Engineer: What is the target, and where does the binder sit?

Analyst: It is AlpA, a phage transcriptional regulator from Burkholderiaceae, possibly just one domain of it. The binder, a nanobody, covers an extended stretch near the target's N-terminus and an adjoining surface of helices and loops. Every structure and binding effect here is a computer prediction, with nothing measured.

Engineer: The target sequence is MANKSTPTEARLVLPQDGVSRFTQIAAFLPFSRETWRKLVRDGKAPQPIRIGDRCTVWKNADIHAWLASPNTYQVN

The starting nanobody is QVQLQESGGGLVQAGGSLRLSCAASGRTDNILYMGWYRQAPGKERELVATIYSDGLPLYADSVRGRFTIARDNAKNTVYLQMNSLNPEDTAVYYCNAAQYYYETGEFTAYWGQGTQVTVSS

Numbering runs sequentially along each chain, with no antibody scheme. In the binder's CDR2, L58 rests against target F31. What is the net effect of L58F on binding?

Analyst: A predicted gain. F58 keeps the contact with F31 and also reaches target T35 and L39, so the larger ring probably covers more of this mostly nonpolar patch. This becomes the best design so far.

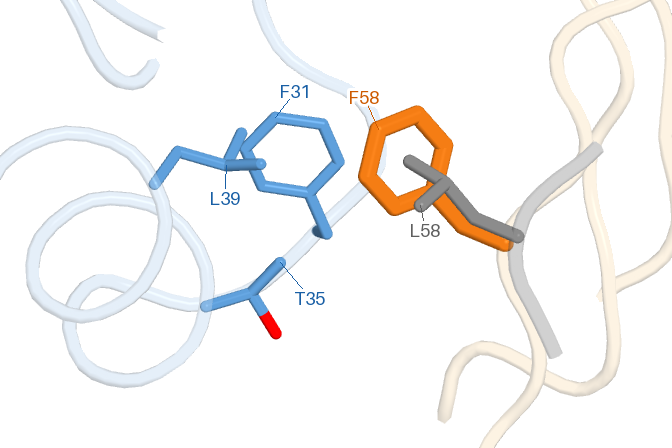
L58F beside target F31, T35 and L39, with the old side chain gray, the new one orange and target residues blue. In every panel, a dashed line is a polar contact in that particular model; the text goes by what most predictions agree on, which may be fewer bonds.

Engineer: Nearby, binder L56 lies against target P70 and N71. Should L56F be avoided?

Analyst: Yes, predicted binding drops sharply, and the complex has no reliable pose. The ring may be too bulky or too flat for the space leucine fills. L56 stays.

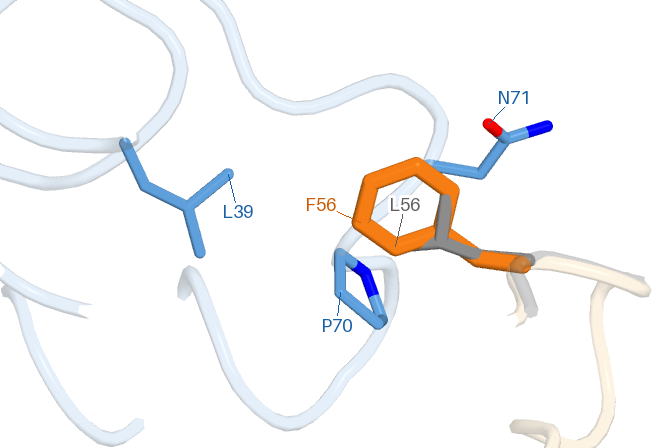
L56F with target L39, P70 and N71.

Engineer: Y33, in the binder's CDR1, touches target P30. Is Y33E an improvement or a regression against the best design so far?

Analyst: A large predicted regression, with no trustworthy placement of the binder. Aromatic rings stack well on proline, and a carboxylate is likely a poor substitute.

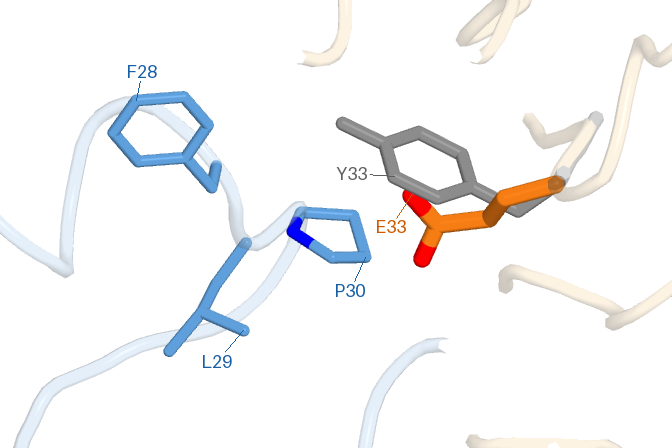
Y33E laid onto the earlier design's pose, with target F28, L29 and P30.

Engineer: Does Y33N, an uncharged replacement for that ring on P30, make the binder less effective?

Analyst: Yes, far less effective in the prediction, and again the pose is uncertain. That suggests charge is not the whole problem and the ring itself matters. We keep Y33.

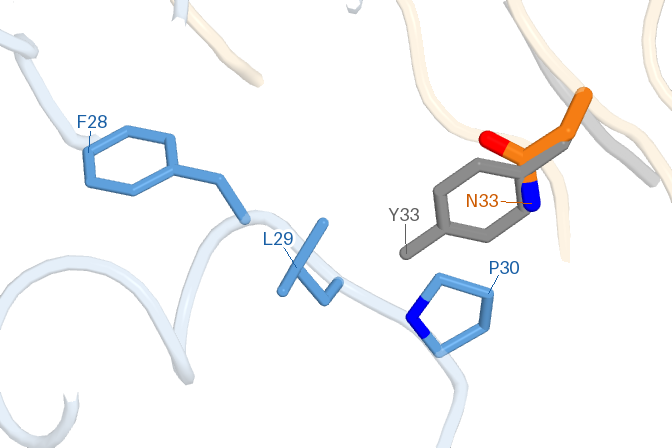
Y33N with target F28, L29 and P30.

Engineer: Binder Y100, in CDR3, hydrogen-bonds to target H64 and packs against H64 and L67. How would you describe the impact of Y100D?

Analyst: Strongly negative, the prediction says. D100 only grazes L67 and loses H64. Binder W111 picks up target P7, but binder E103 loses its backbone hydrogen bond to Q16. Aspartate is probably too short and polar to cover this helix face.

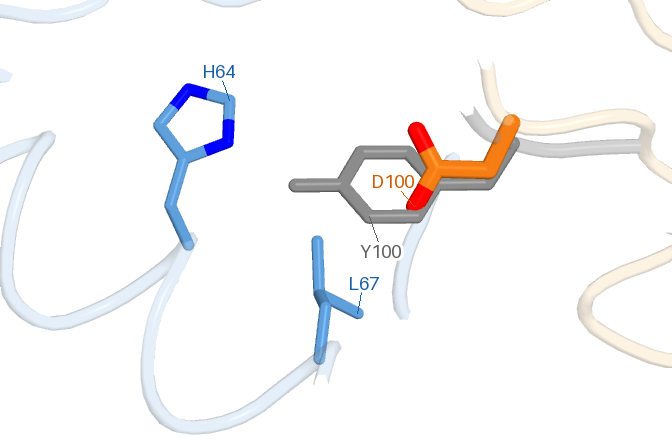
Y100D with target H64 and L67.

Engineer: Back to binder L56, on P70 and N71. What is the net effect of L56E?

Analyst: A large predicted loss, with no dependable pose. Putting a charge where leucine meets the proline ring plausibly costs both packing and hydration.

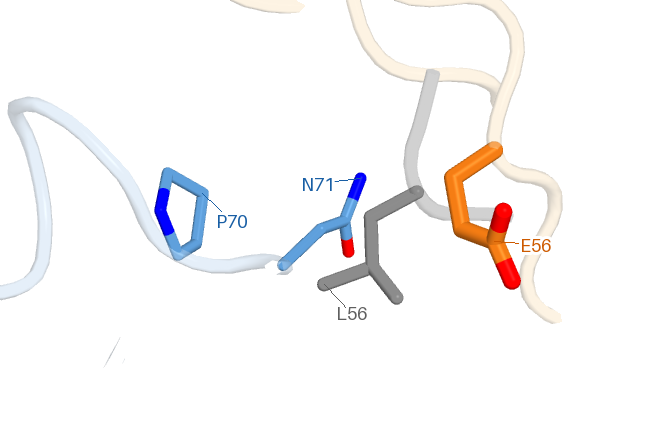
L56E with target P70 and N71.

Engineer: Binder A109, in CDR3, makes a backbone-to-backbone hydrogen bond with target A10. Should A109Q be avoided?

Analyst: No, it is predicted to boost binding. Q109 makes the same backbone bond and nothing new, so the contacts don't explain the gain. The best design so far now carries L58F and A109Q.

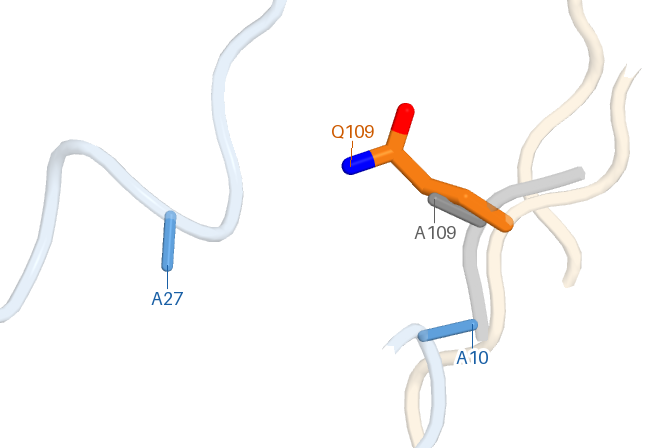
A109Q with target A10 and A27.

Engineer: Binder Y102 hydrogen-bonds to target Q16 through its backbone, and its ring lies on H64 and A68. Is Y102A an improvement or a regression?

Analyst: A predicted improvement. A102 keeps the bond to Q16 and gives up the packing. The ring appears dispensable, though why removing it helps is unclear. Y102A is carried forward too.

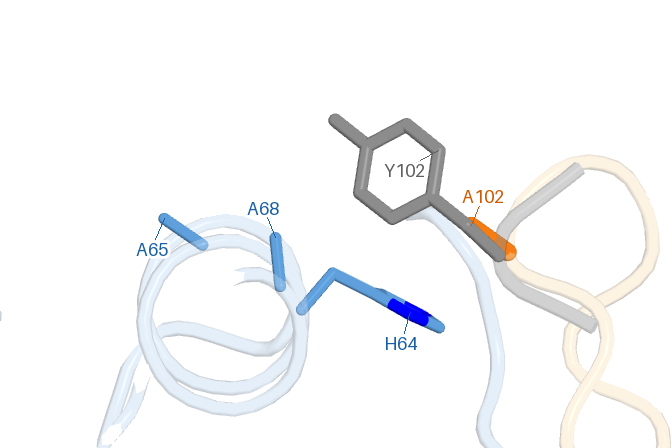
Y102A with target H64, A65 and A68.

Engineer: Y52, in the binder's CDR2, sits against target W66 and P70. Does Y52F make the binder less effective?

Analyst: No, it is predicted to be about equally effective. F52 holds both contacts and adds P30 and F31. The hydroxyl seems unnecessary in this hydrophobic setting, but without a gain, Y52 stays.

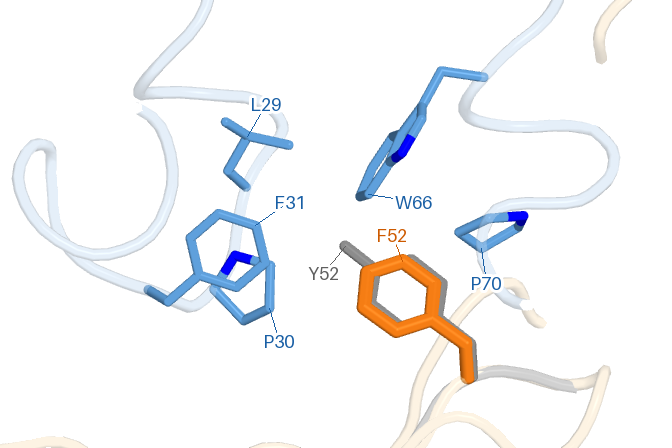
Y52F with target L29, P30, F31, W66 and P70.

Engineer: What is the impact of Y100F, given that binder Y100 packs against H64 and L67 and hydrogen-bonds to H64?

Analyst: Most likely negligible, going by the prediction. The hydrogen bond goes, but F100 still covers both residues and reaches target L14, while binder L32 slips off L67. Set beside Y100D, this points to the ring as the useful part. We keep Y100.

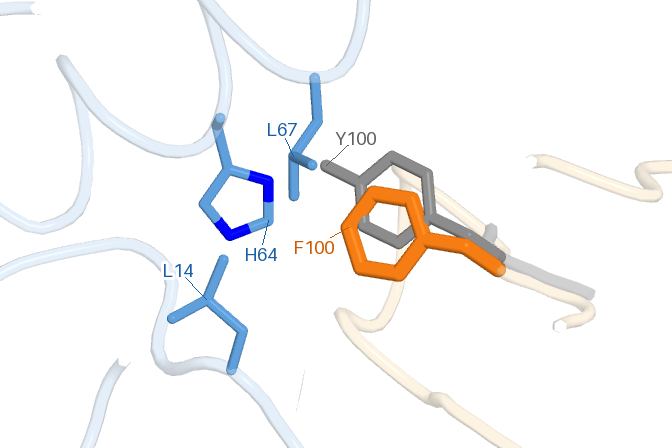
Y100F with target L14, H64 and L67.

Engineer: Binder G55, in CDR2, only brushes target N71. What is the net effect of G55T?

Analyst: Essentially none is predicted, and T55 is just as peripheral. Binder Y33 and Y52 gain hydrogen bonds to the backbone of target A27 and F28 respectively, and Y33 touches F28, while binder Y37 loses its bond to the P30 backbone. These shifts may cancel out. G55 stays.

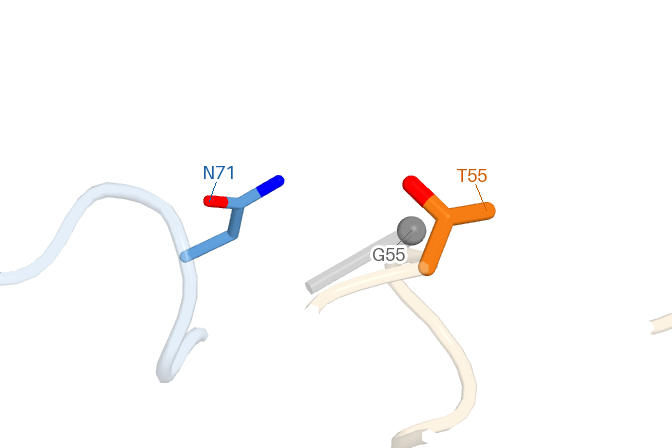
G55T with target N71.

Engineer: Binder A102 has just its backbone bond to Q16. Should A102R be avoided?

Analyst: Not necessarily; it is predicted to be neutral. R102 keeps that bond and restores packing against H64 and A68, to no evident benefit. Since a long side chain does as well as a short one, size alone can't explain the gain over tyrosine. A102 stays.

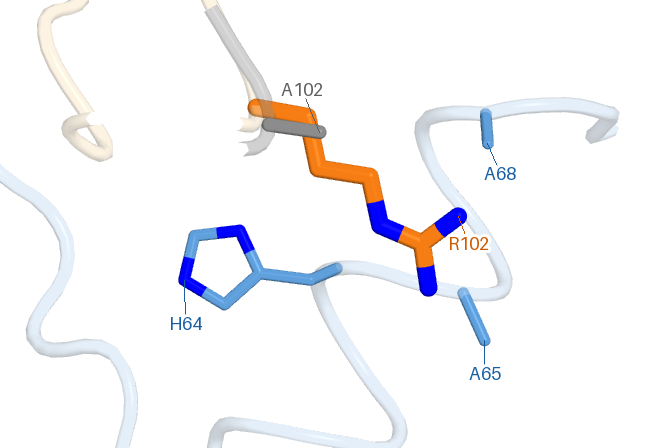
A102R with target H64, A65 and A68.

Engineer: Is L56K, at the binder leucine against P70 and N71, an improvement or a regression?

Analyst: A large predicted regression, even though K56 still touches both and binder Y52 gains P30. With phenylalanine and glutamate also faring badly, this spot seems to need leucine's shape as well as its lack of charge.

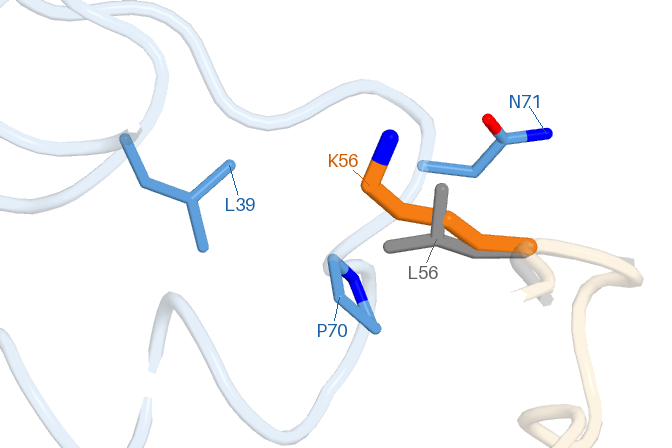
L56K with target L39, P70 and N71.

Engineer: Binder Y33 still rests on P30. Does Y33E make the binder less effective now that A109Q and Y102A are in place?

Analyst: Yes, less effective by prediction, though the drop is milder than before. E33 touches P30, but binder Y37 loses its hydrogen bond to the P30 backbone and binder L47 loses F31. The ring may help seat those framework residues on the target loop.

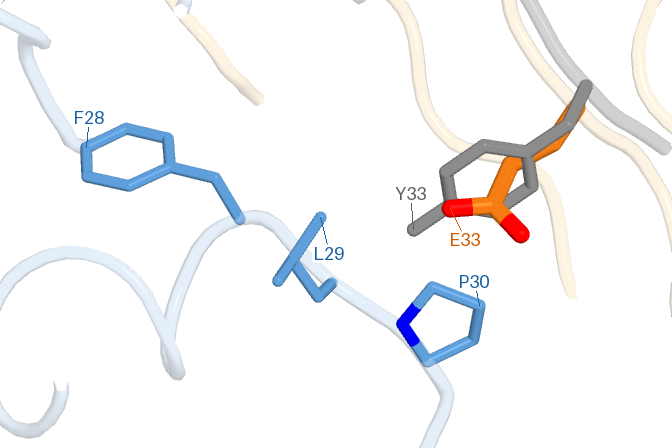
Y33E with target F28, L29 and P30.

Engineer: How would you describe the impact of Y33F on that same contact with P30?

Analyst: Probably negligible, as modelled. F33 stays on P30, and binder Y52 now touches it too. Of the replacements here, only the aromatic one holds up, which supports ring-on-proline packing as the requirement. Y33 is retained.

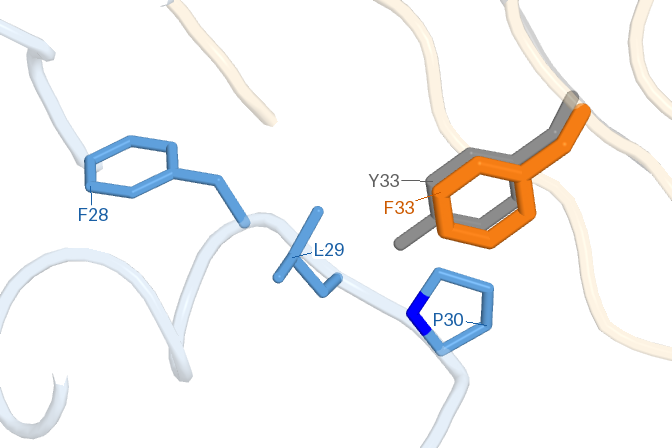
Y33F with target F28, L29 and P30.

Engineer: What is the net effect of Y52K, replacing the binder ring against W66 and P70?

Analyst: A large predicted loss, and no convincing pose emerges. Lysine likely can't supply the broad nonpolar face that tyrosine and phenylalanine share, and it brings a charge into a hydrophobic area.

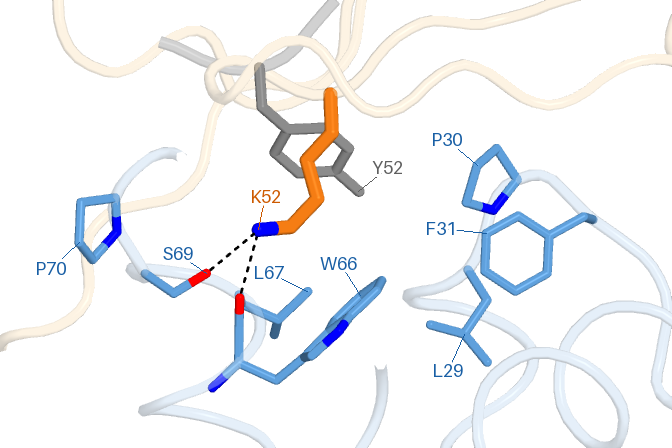
Y52K with target L29, P30, F31, W66, L67, S69 and P70.

Engineer: Binder G105, in CDR3, forms a backbone-to-backbone hydrogen bond with target L14. Should G105D be avoided?

Analyst: Yes, predicted binding falls steeply. D105 lies against target V13, and both the L14 bond and binder E103's bond to Q16 disappear. New contacts from binder Y52 to F31 and binder F107 to A27 don't compensate. Glycine probably allows a close backbone approach that aspartate obstructs.

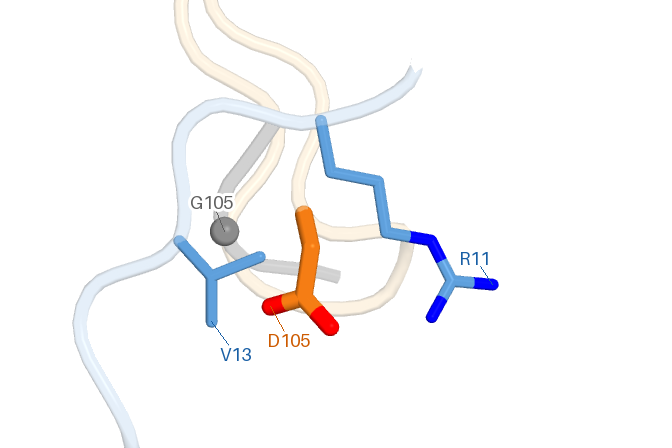
G105D with target R11 and V13, the old binder laid onto the new pose.

Engineer: Binder D54, in CDR2, lies against P70 and N71. Its backbone hydrogen-bonds to N71, and it also bonds to N71's backbone. Is D54I an improvement or a regression?

Analyst: A large predicted regression. I54 keeps the packing but loses both bonds. Elsewhere, binder Y33, T50 and Y52 gain contacts around target A27 and P30, while binder L32 and Y37 lose theirs. Aspartate likely anchors this loop through polar bonding that isoleucine can't reproduce.

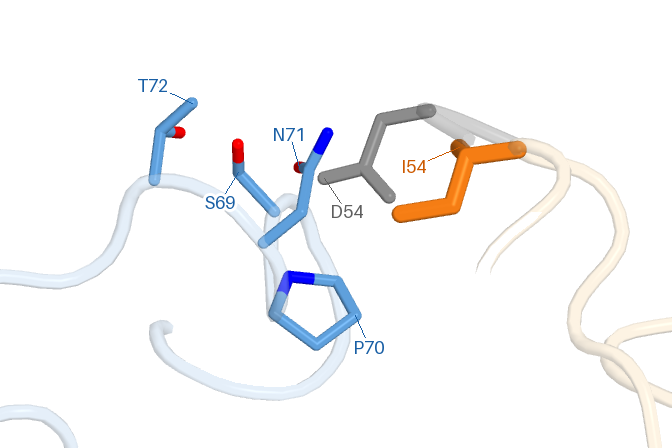
D54I with target S69, P70, N71 and T72.

Engineer: In the best design so far, binder Q109 now only skims target E9, A10 and A27. Does Q109N make the binder less effective?

Analyst: No, the two are predicted to perform about equally. N109 skims E9 and A27, and with such light contact, shortening the amide side chain probably matters little. Q109 stays.

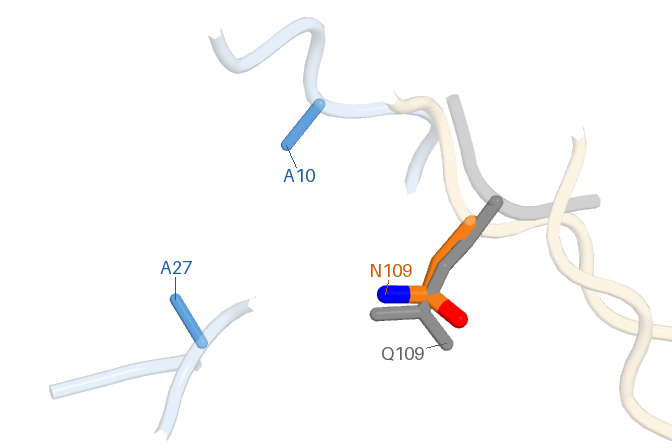
Q109N with target A10 and A27.

Engineer: Which design comes out best overall?

Analyst: The one carrying L58F, Y102A and A109Q. It is predicted to bind far better than the starting nanobody, and its interface is modelled with confidence.

Its sequence is QVQLQESGGGLVQAGGSLRLSCAASGRTDNILYMGWYRQAPGKERELVATIYSDGLPFYADSVRGRFTIARDNAKNTVYLQMNSLNPEDTAVYYCNAAQYYAETGEFTQYWGQGTQVTVSS

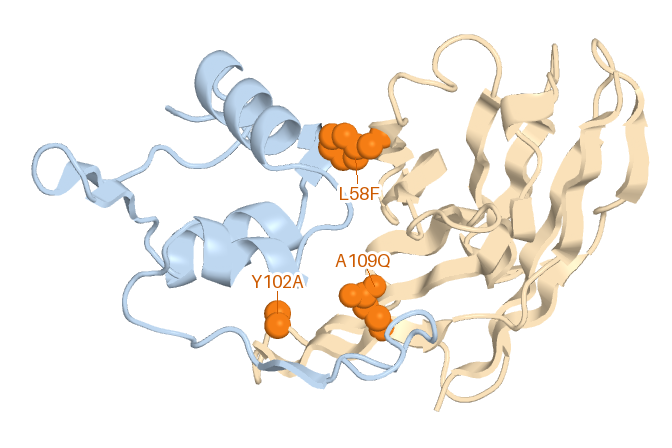
The whole final complex, with the target pale blue, the binder pale orange and side chains that differ from the start as orange spheres.

Engineer: So what does this target want from a binder?

Analyst: The predictions favor aromatic rings on its nonpolar patches: binder position 33 on P30, 52 on W66 and P70, 58 on F31, T35 and L39, and 100 on H64 and L67. Tyrosine and phenylalanine do about equally well at 33, 52 and 100. Against the target's P70 and N71, they favor leucine at binder position 56 and a hydrogen-bonding aspartate at 54.

They also favor preserving CDR3's backbone hydrogen bonds, from binder F107 to target L12, G105 to L14, and A102 and E103 to Q16. There is more freedom at binder position 102, where alanine or arginine works, at 109, with glutamine or asparagine, and at 55, with glycine or threonine.

They argue against charged or small polar replacements for the rings at 33, 52 and 100, a ring or a charge at 56, isoleucine at 54 and aspartate at 105. Extra contacts alone are a poor guide, since several designs gain them with no predicted benefit.